The target is a bacterial transcriptional regulator of the Crp/Fnr family.

Target sequence: MAQGAFSKGQTPEDLKIDLLKKTHLFEDLSPQELREVAKYIQVRNYMKGEYIFFEEEAEPGIFILVEGLVKLIKETSDGRSIIVRLVFPGEVFGWIEWGKSVPKFKYTAMAALPSTILYISNKYFINLAIKYPAIAIKLTCDATHNLLQTYEVLKSIASGKVEERIAKLLLELAEKAGEKKDGRIIIRLPLTRQDIAEMTGTTVETTIRVMSKWKKQGIINTERGYIEIIDKKALEKLVV

Starting nanobody, numbered sequentially along the chain: EVQLVESGGGLVQAGGSLRLSCVASGIKYTFGTRAWYRQPPGNERDWVATIRFRGTDYADSVKGRFTVSRDNAKNTLYLQMNSLEPEDTATYYCWDLHNEIWGQGTLVTVSS

Predicted starting complex, target first:
């Protein structure tokens, strides 16, 4: 079908540009500059449990989550999985190589919910970032923020206090994805006890024990498909 | 092969109703952004309605009269058109944002 003129309402390009507005990566660009970026953007959809890319695969680029949830995963040499980050709508992930090396992904990405993702290849992203330096600045800000969050996780692991690590995780999930209801916070994420263990560097058995303890104490409630924070202050007291 | 096939068009009297269907084949996901457009005879293509992951939007000219919906099990997009007016006469097209493809169109003629 030829790209005919559109006289009324949203063009197909406008629909794509609306998705670009869901991230801060391009927020300093004019409408005209956004139309330029849109030319290089692919819209991709992933089913729950579908892999987006694997660690060490070629073909890296920038991914932007528009809707859904993504897990970023690394495997240890003994075959265990570690969830290094959850990606929420609006957030950027993926890998860019600015030098001459062959670019490869440094972690595996998997859709934890049905997800819509914007993709731009390493080649096109570098060209756009050179043309529109604000994009590179925003990506650097995101990378710095993620680095600082990684320092906090490292501090938490070094403390050796599993309850503190799980409490911190629940508080972070509450901030990013929590829904306030009647003085409580409901986290509707498809996270298993195994996932929480992988995110906090502990065993599934320990995770179950800690969360069951907090449920008995009235600090949290758990049901299939969500975690409810009843006494946020109790969790906050565990985090130093 | 990925394609969209519209159906359900035809001749209807003003004030009548019609339901259009757009069946997607070769597309495994059902939750992406899809839209209806229409092209009146001799005119440019106009936006009608969009269905997104969350929510729907409508052109002002059809708001309250048209409803976009989808059936995930059948991977089918629908446009329920009520209170049709002669100005609604057009070829109606389905668009899939992810694959950036159009259907072939289905003609709706509204007679006075």
């Amino acid at each position: 079908m030829a790209q005919g003129a559109f006289s009324k309402g949203q063009t197909p390009e406008d629909l794509k540009i609306d998705l670009l507005k869901k991230t801060h990566l391009f927020e300093d660009l004019s409408p005209q500059e956004l139309r330029e970026v849109a030319k290089y953007i692919q819209v991709r959809n992933y089913m729950k449990g579908e892999y987006i890319f694997f660690e060490e695969e070629a073909e890296p680029g920038i991914f932007i989550l528009v809707e859904g949830l993504v897990k970023l995963i690394k495997e240890t040499s003994d075959g265990r999985s570690i969830i290094v980050r959850l990606v929420f709508p609006g957030e950027v992930f993926g890998w860019i190589e600015w030098g001459k090396s062959v670019p490869k992904f440094k972690y595996t990405a998997m859709a934890a919910l049905p997800s819509t993702i914007l993709y731009i290849s390493n080649k096109y992203f570098i060209n756009l970032a050179i043309k529109y330096p604000a994009i590179a600045i925003k990506l650097t800000c995101d990378a710095t923020h993620n680095l600082l969050q990684t320092y906090e996780v490292l501090k938490s692991i070094a403390s050796g206090k599993v309850e503190e690590r799980i409490a911190k995780l629940l508080l972070e999930l509450a901030e990013k994805a929590g829904e306030k209801k009647d003085g409580r916070i409901i986290i509707r994420l498809p996270l298993t006890r195994q996932d929480i263990a992988e995110m906090t560097g502990t065993t599934v058995e320990t995770t179950i024990r800690v969360m069951s303890k907090w449920k008995k104490q009235g600090i949290i409630n758990t049901e299939r498909g969500y975690i409810e924070i009843i006494d946020k202050k109790a969790l906050e007291k565990l985090v130093v | 092969e990925v394609q969209l096939v519209e159906s359900g068009g035809g001749l209807v009297q003003a004030g009548g109703s019609l339901r259009l269907s757009c069946v997607a084949s070769g597309i495994k996901y059902t939750f992406g952004t899809r839209a209806w457009y229409r092209q009146p005879p001799g005119n440019e293509r106009d936006w009608v309605a969009t269905i997104r992951f969350r929510g729907t939007d409508y052109a002002d000219s059809v708001k309250g009269r048209f409803t976009v919906s989808r059936d995930n099990a059948k991977n089918t997009l629908y446009l329920q058109m009520n209170s049709l007016e002669p100005e609604d006469t057009a070829t109606y097209y389905c668009w899939d944002l992810h694959n950036e493809i159009w259907g072939q169109g289905t003609l709706v003629t509204v007679s006075s």

Every structure here is computed, and every verdict on binding comes from assessing those predicted interfaces, with nothing measured.

Round 1 takes the starting nanobody as the reference and makes two substitutions, R to D at position 54 and L to W at position 97. In CDR2, R54 forms a salt bridge with target E67, while L97 in CDR3 packs against target L15, K16 and L19. The pair is predicted to be very harmful, leaving no reliable binding pose. Aspartate may repel E67 and tryptophan may be too bulky, but their effects cannot be separated.

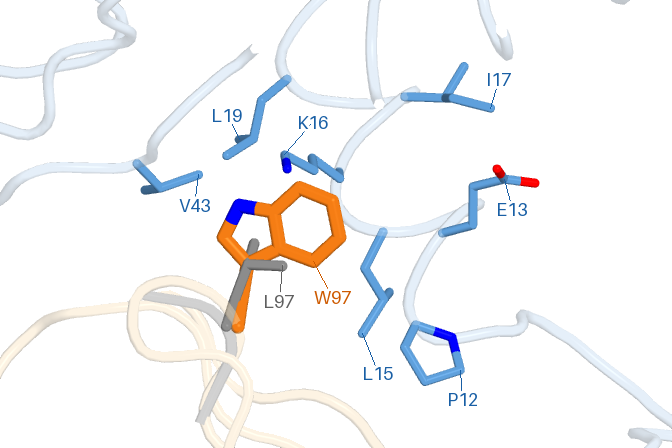
L to W at position 97, laid onto the reference pose near target L15, K16 and L19, with the old side chain gray, the new one orange and target residues blue. The close-ups each come from a single predicted structure, whose polar contacts are dashed; a bond that most other predictions lack is treated as absent in the text.

Round 2 combines F to Q at position 31 with H to Y at position 98. F31 in CDR1 rests on target N45, P114 and S115. H98 in CDR3 lies against target V43 and R44 and hydrogen-bonds to the backbone of V43 and N45. Together they are predicted to be severely harmful, and the model cannot place the nanobody with confidence. Losing either ring's particular fit could be responsible.

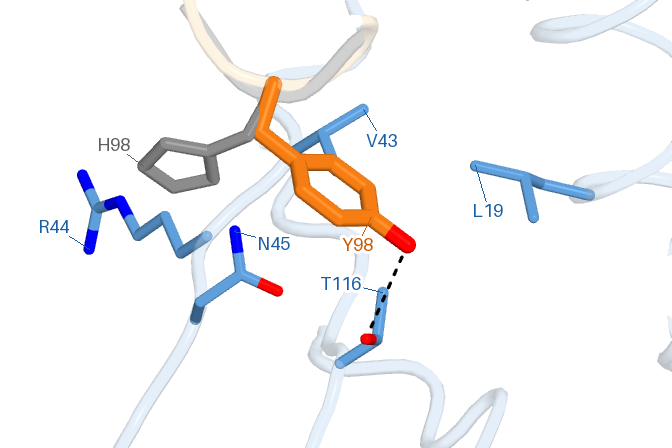
H to Y at position 98, beside target V43, R44 and N45.

Round 3 tries G to T at position 32 and F to R at position 53. G32 in CDR1 only grazes target N45, and F53 in CDR2 packs against target E67 and P114. This combination is predicted to be harmful. T32 still just brushes N45, while R53 gains a salt bridge to E67 and a hydrogen bond to the P114 backbone. However, binder R54 loses its packing on E67, and binder H98 loses its V43 hydrogen bond and R44 packing. These losses may outweigh the gains, though either substitution could cause them.

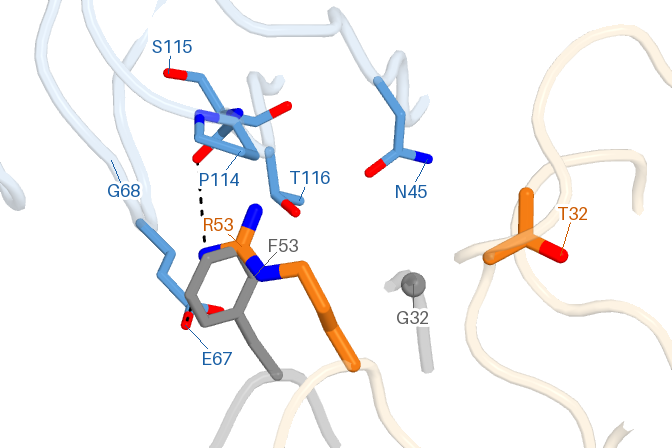
F to R at position 53 and G to T at position 32, with target N45, E67 and P114.

Round 4 changes F to V at position 31, replacing the ring that covers target N45, P114 and S115. The substitution is predicted to be very harmful, with no dependable pose. Valine is probably too short to span that patch.

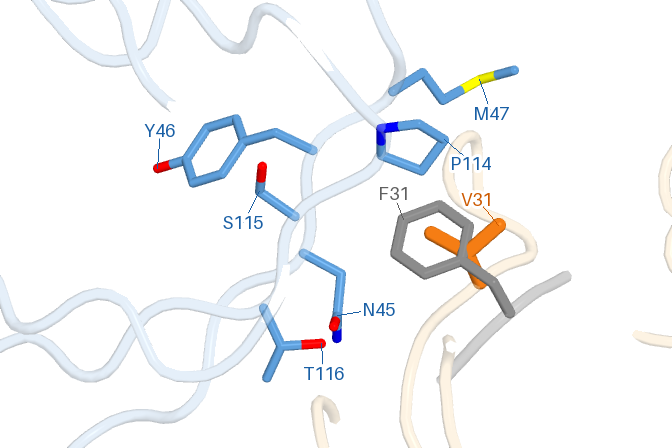
F to V at position 31, near target N45, P114 and S115.

In round 5, L to V at position 97 shortens the side chain that meets target L15, K16 and L19. It is predicted to be strongly harmful, and no convincing complex forms. Both residues are hydrophobic, so leucine's extra reach and different branching likely matter.

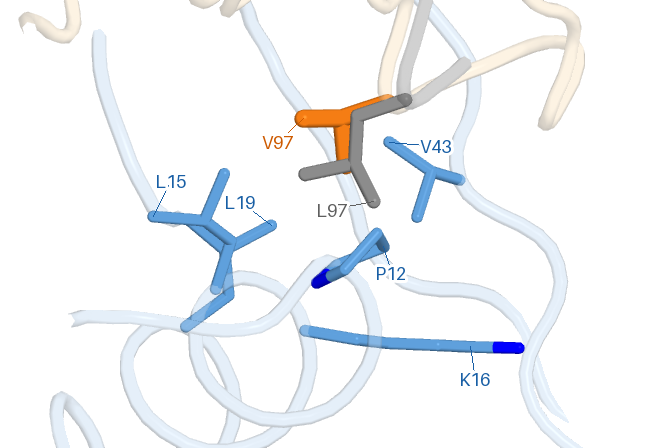
L to V at position 97, facing target L15, K16 and L19.

Round 6 makes G to K at position 32, where glycine hardly meets target N45. The effect is predicted to be very harmful, leaving the pose uncertain. So faint a contact does not explain this; the loop may need glycine's small size or backbone freedom.

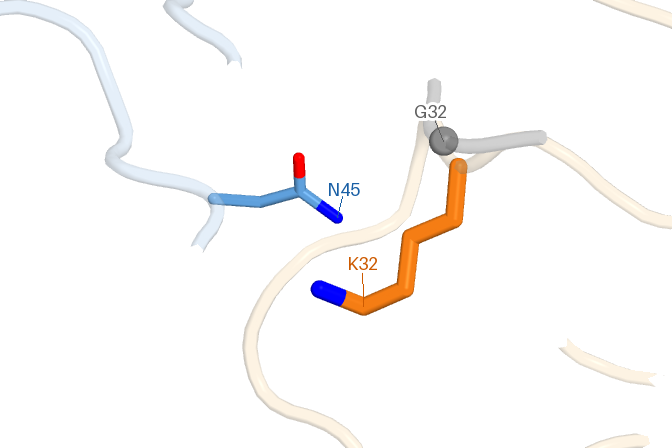
G to K at position 32, laid onto the reference pose near target N45.

Round 7 tests F to L at position 31, again at the contact with target N45, P114 and S115. This is predicted to be severely harmful and yields no trustworthy pose. Taken with valine, it suggests that hydrophobicity is insufficient and the broad, flat ring matters.

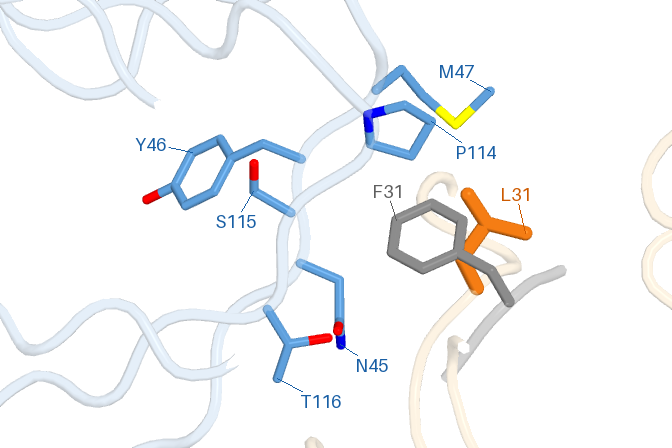
F to L at position 31, beside target N45, P114 and S115.

Round 8 puts G to R at position 32, next to the light contact with target N45. Arginine is predicted to be very harmful, with no settled placement on the target. As with lysine, a long, positive side chain may crowd or reshape CDR1.

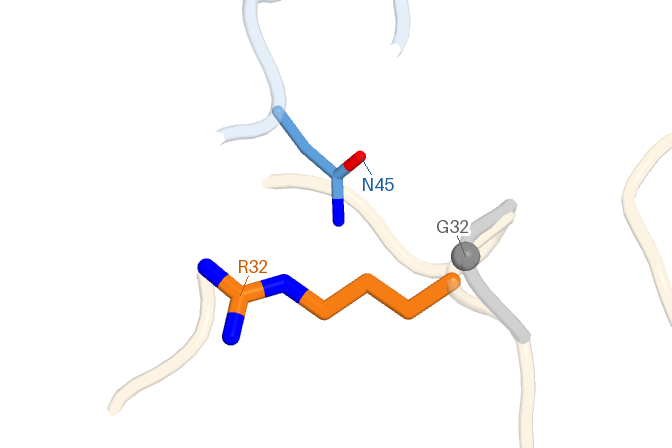
G to R at position 32, laid onto the reference pose beside target N45.

Round 9 introduces L to E at position 97, against target L15, K16 and L19. The change is predicted to be strongly harmful, and no credible pose emerges. Glutamate could in principle pair with K16, but burying its charge beside two leucines probably costs more.

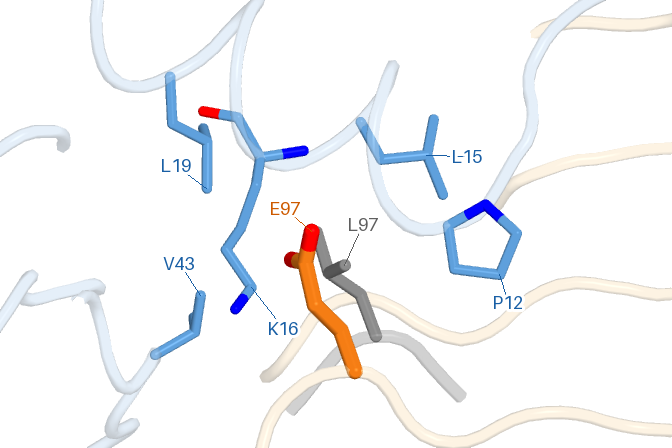
L to E at position 97, near target L15, K16 and L19.

Round 10 pairs G to P at position 32 with H to F at position 98. G32 skims target N45, while H98 contacts target V43, R44 and N45. The two are predicted to be very harmful, giving no reliable complex. Proline restricts the backbone and phenylalanine has no polar side-chain atoms, so either might be at fault.

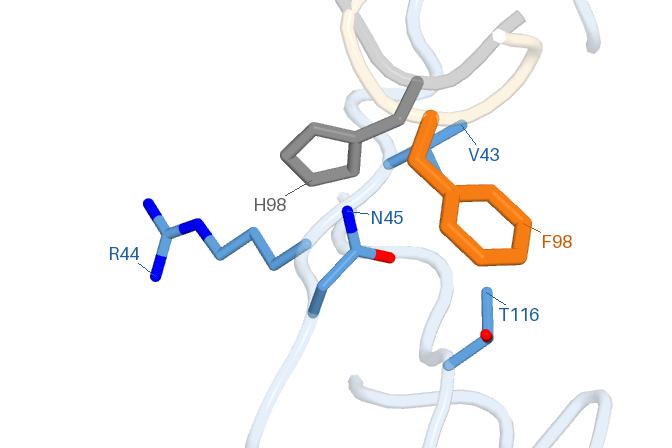
H to F at position 98, with target V43, R44 and N45.

Round 11 makes F to Q at position 53, replacing the ring against target E67 and P114. This substitution is predicted to be helpful, and the variant becomes the reference. Q53 keeps the packing on E67 and hydrogen-bonds to the P114 backbone and to both the backbone and side chain of target T116. Binder K28 also gains contact with target M47. The amide likely satisfies polar groups that phenylalanine could only cover.

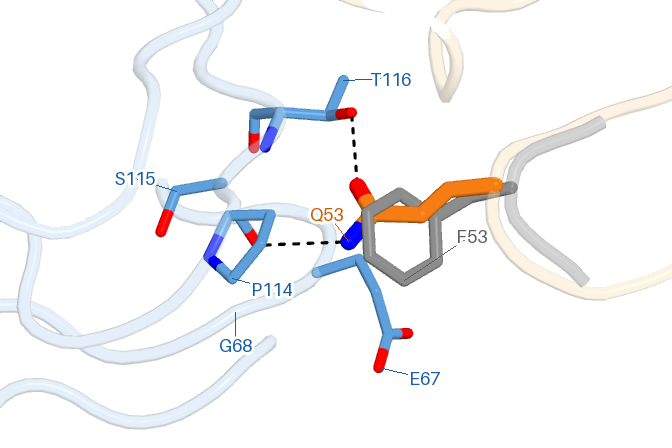
F to Q at position 53, among target E67, P114 and T116.

Round 12 tries two CDR2 substitutions, T to F at position 50 and R to K at position 52. T50 touches target L15, and R52 forms a salt bridge with target D18. Against the new reference, they are predicted to be harmful. F50 still touches L15 and binder Y93 picks up target M1, but K52 lacks the salt bridge and sits near the positive target K22. The poorer charge pairing may contribute, although phenylalanine's bulk could too.

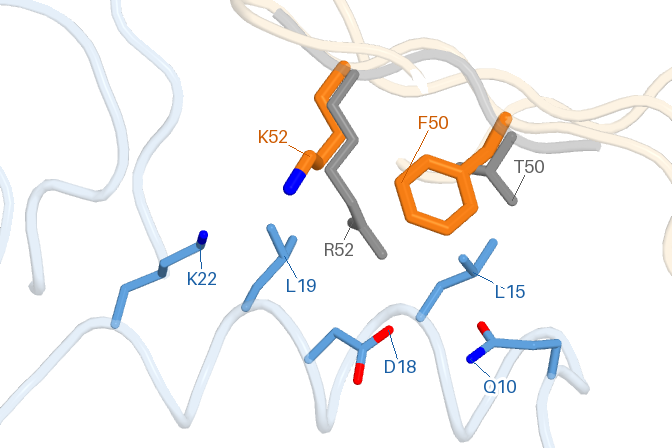
T to F at position 50 and R to K at position 52, near target L15, D18 and K22.

Round 13 joins T to F at position 50 with L to P at position 97. T50 contacts target L15, and in this reference L97 reaches target V43 as well as L15, K16 and L19. The pairing is predicted to be severely harmful, with no dependable pose. Proline is a plausible cause, given how sensitive position 97 is, but it is not tested alone.

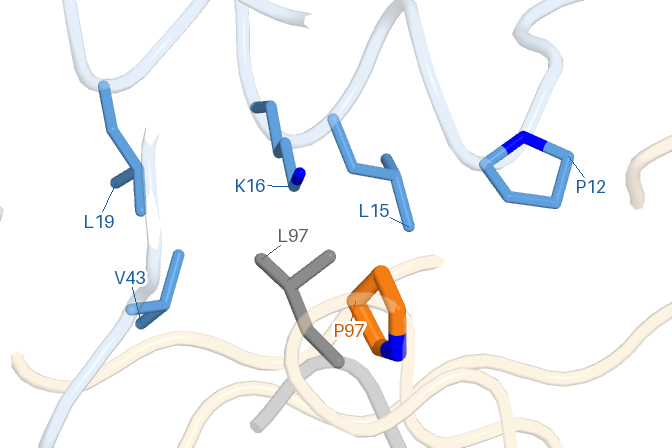
L to P at position 97, laid onto the reference pose by target L15, K16, L19 and V43.

Round 14 changes L to R at position 97, amid target L15, K16, L19 and V43. It is predicted to be very harmful, and the nanobody's placement becomes uncertain. A long, charged side chain probably suits this largely nonpolar site poorly, especially beside K16.

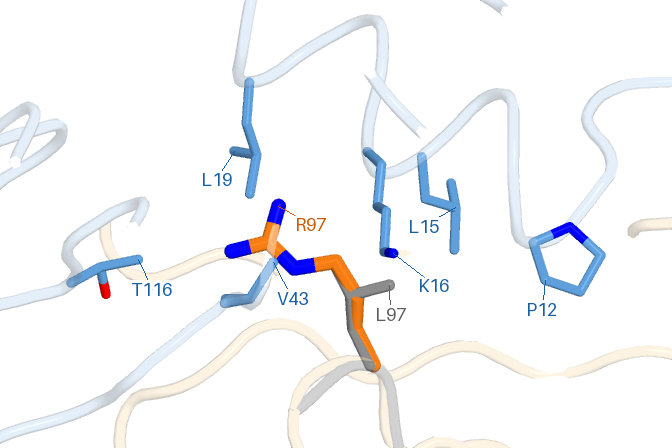
L to R at position 97, laid onto the reference pose near target L15, K16, L19 and V43.

Round 15 makes H to E at position 98. Here H98 packs against target V43 and R44 and hydrogen-bonds to the V43 backbone and to N45. Glutamate is predicted to be helpful and joins Q53 in the reference. E98 gives up the V43 hydrogen bond but keeps the one to N45 and packs along all three residues. Binder Y29 gains contacts with target Y46 and M47 and a hydrogen bond to target E50, while binder K28 leaves M47. A flexible polar side chain may fit this strand better, and its charge may suit R44, though no salt bridge appears.

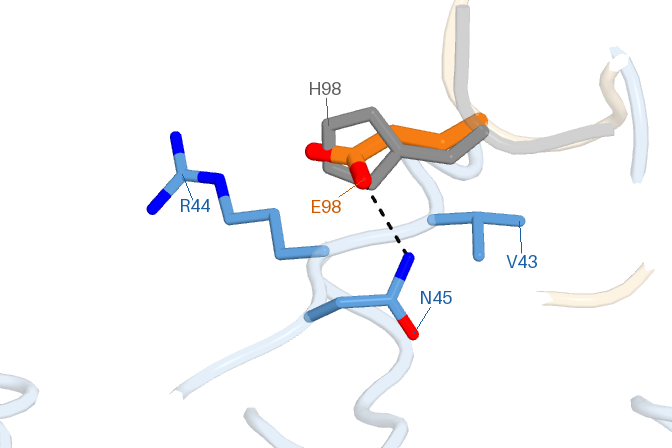
H to E at position 98, alongside target V43, R44 and N45.

Round 16 combines Y to P at position 29 with R to S at position 54. Y29 in CDR1 lies on target N45, Y46 and M47, with hydrogen bonds to the N45 backbone and E50. R54 packs on target E67 and forms a salt bridge with it. The pair is predicted to be helpful, and both substitutions enter the reference. P29 only brushes M47, and S54 hydrogen-bonds to E67. Binder L97 loses target L19, and binder R52 now lies near the like-charged target K22. These contacts do not explain the gain. Proline might steady CDR1, but neither substitution can be credited alone.

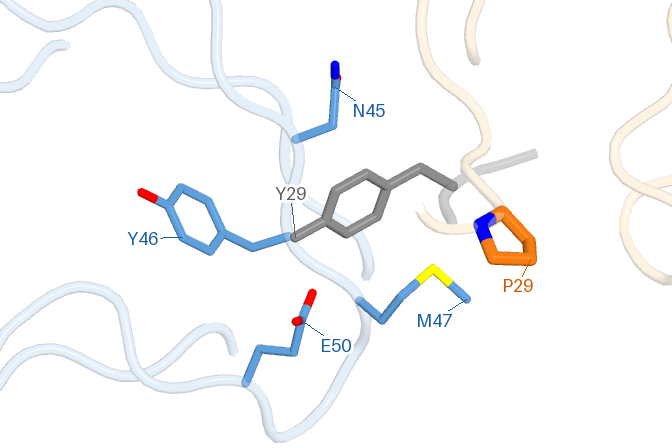
Y to P at position 29, near target N45, Y46, M47 and E50.

This design, carrying P29, Q53, S54 and E98, is the best overall. It has a confidently modelled interface and is predicted to be a large improvement on the start.

Final sequence: EVQLVESGGGLVQAGGSLRLSCVASGIKPTFGTRAWYRQPPGNERDWVATIRQSGTDYADSVKGRFTVSRDNAKNTLYLQMNSLEPEDTATYYCWDLENEIWGQGTLVTVSS

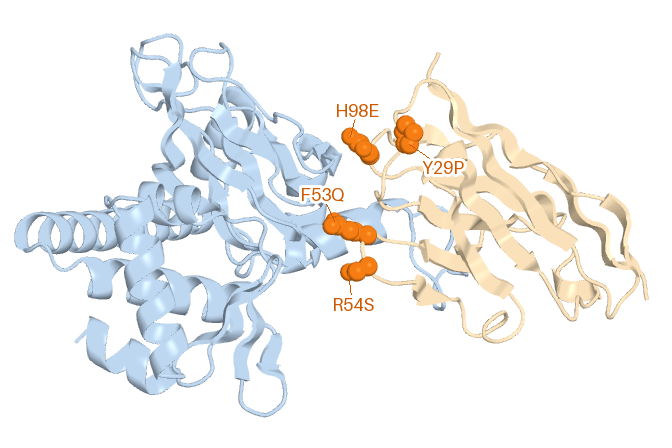
The final complex, with the target pale blue, the binder pale orange and side chains that differ from the start as orange spheres.

Against this target, the predictions favor two closely fitted hydrophobic anchors on the binder: leucine at 97 against target L15, K16 and V43, and phenylalanine at 31 across target N45, Y46, M47, P114 and S115. They also favor keeping glycine at 32. Beside the anchors, hydrogen-bonding side chains do well, with glutamine at 53 for target P114 and T116 and glutamate at 98 along target V43 to N45. Serine at 54 and proline at 29 are supported only as a pair, but they show that neither the E67 salt bridge nor the tyrosine contacts are essential in the models.

Other contacts persist without being tested. Binder Y37, R45, W47, W95 and W102 cover the target's stretch from F6 to P12, while binder K28 and E100 form salt bridges with target E50 and K16, respectively.

The predictions argue against shortening or charging position 97, replacing the ring at 31 with an aliphatic side chain, and putting long, positive residues at 32. Phenylalanine or tyrosine at 98, phenylalanine at 50, lysine at 52 and arginine at 53 appear only in unfavorable pairs, so the case against them is less certain.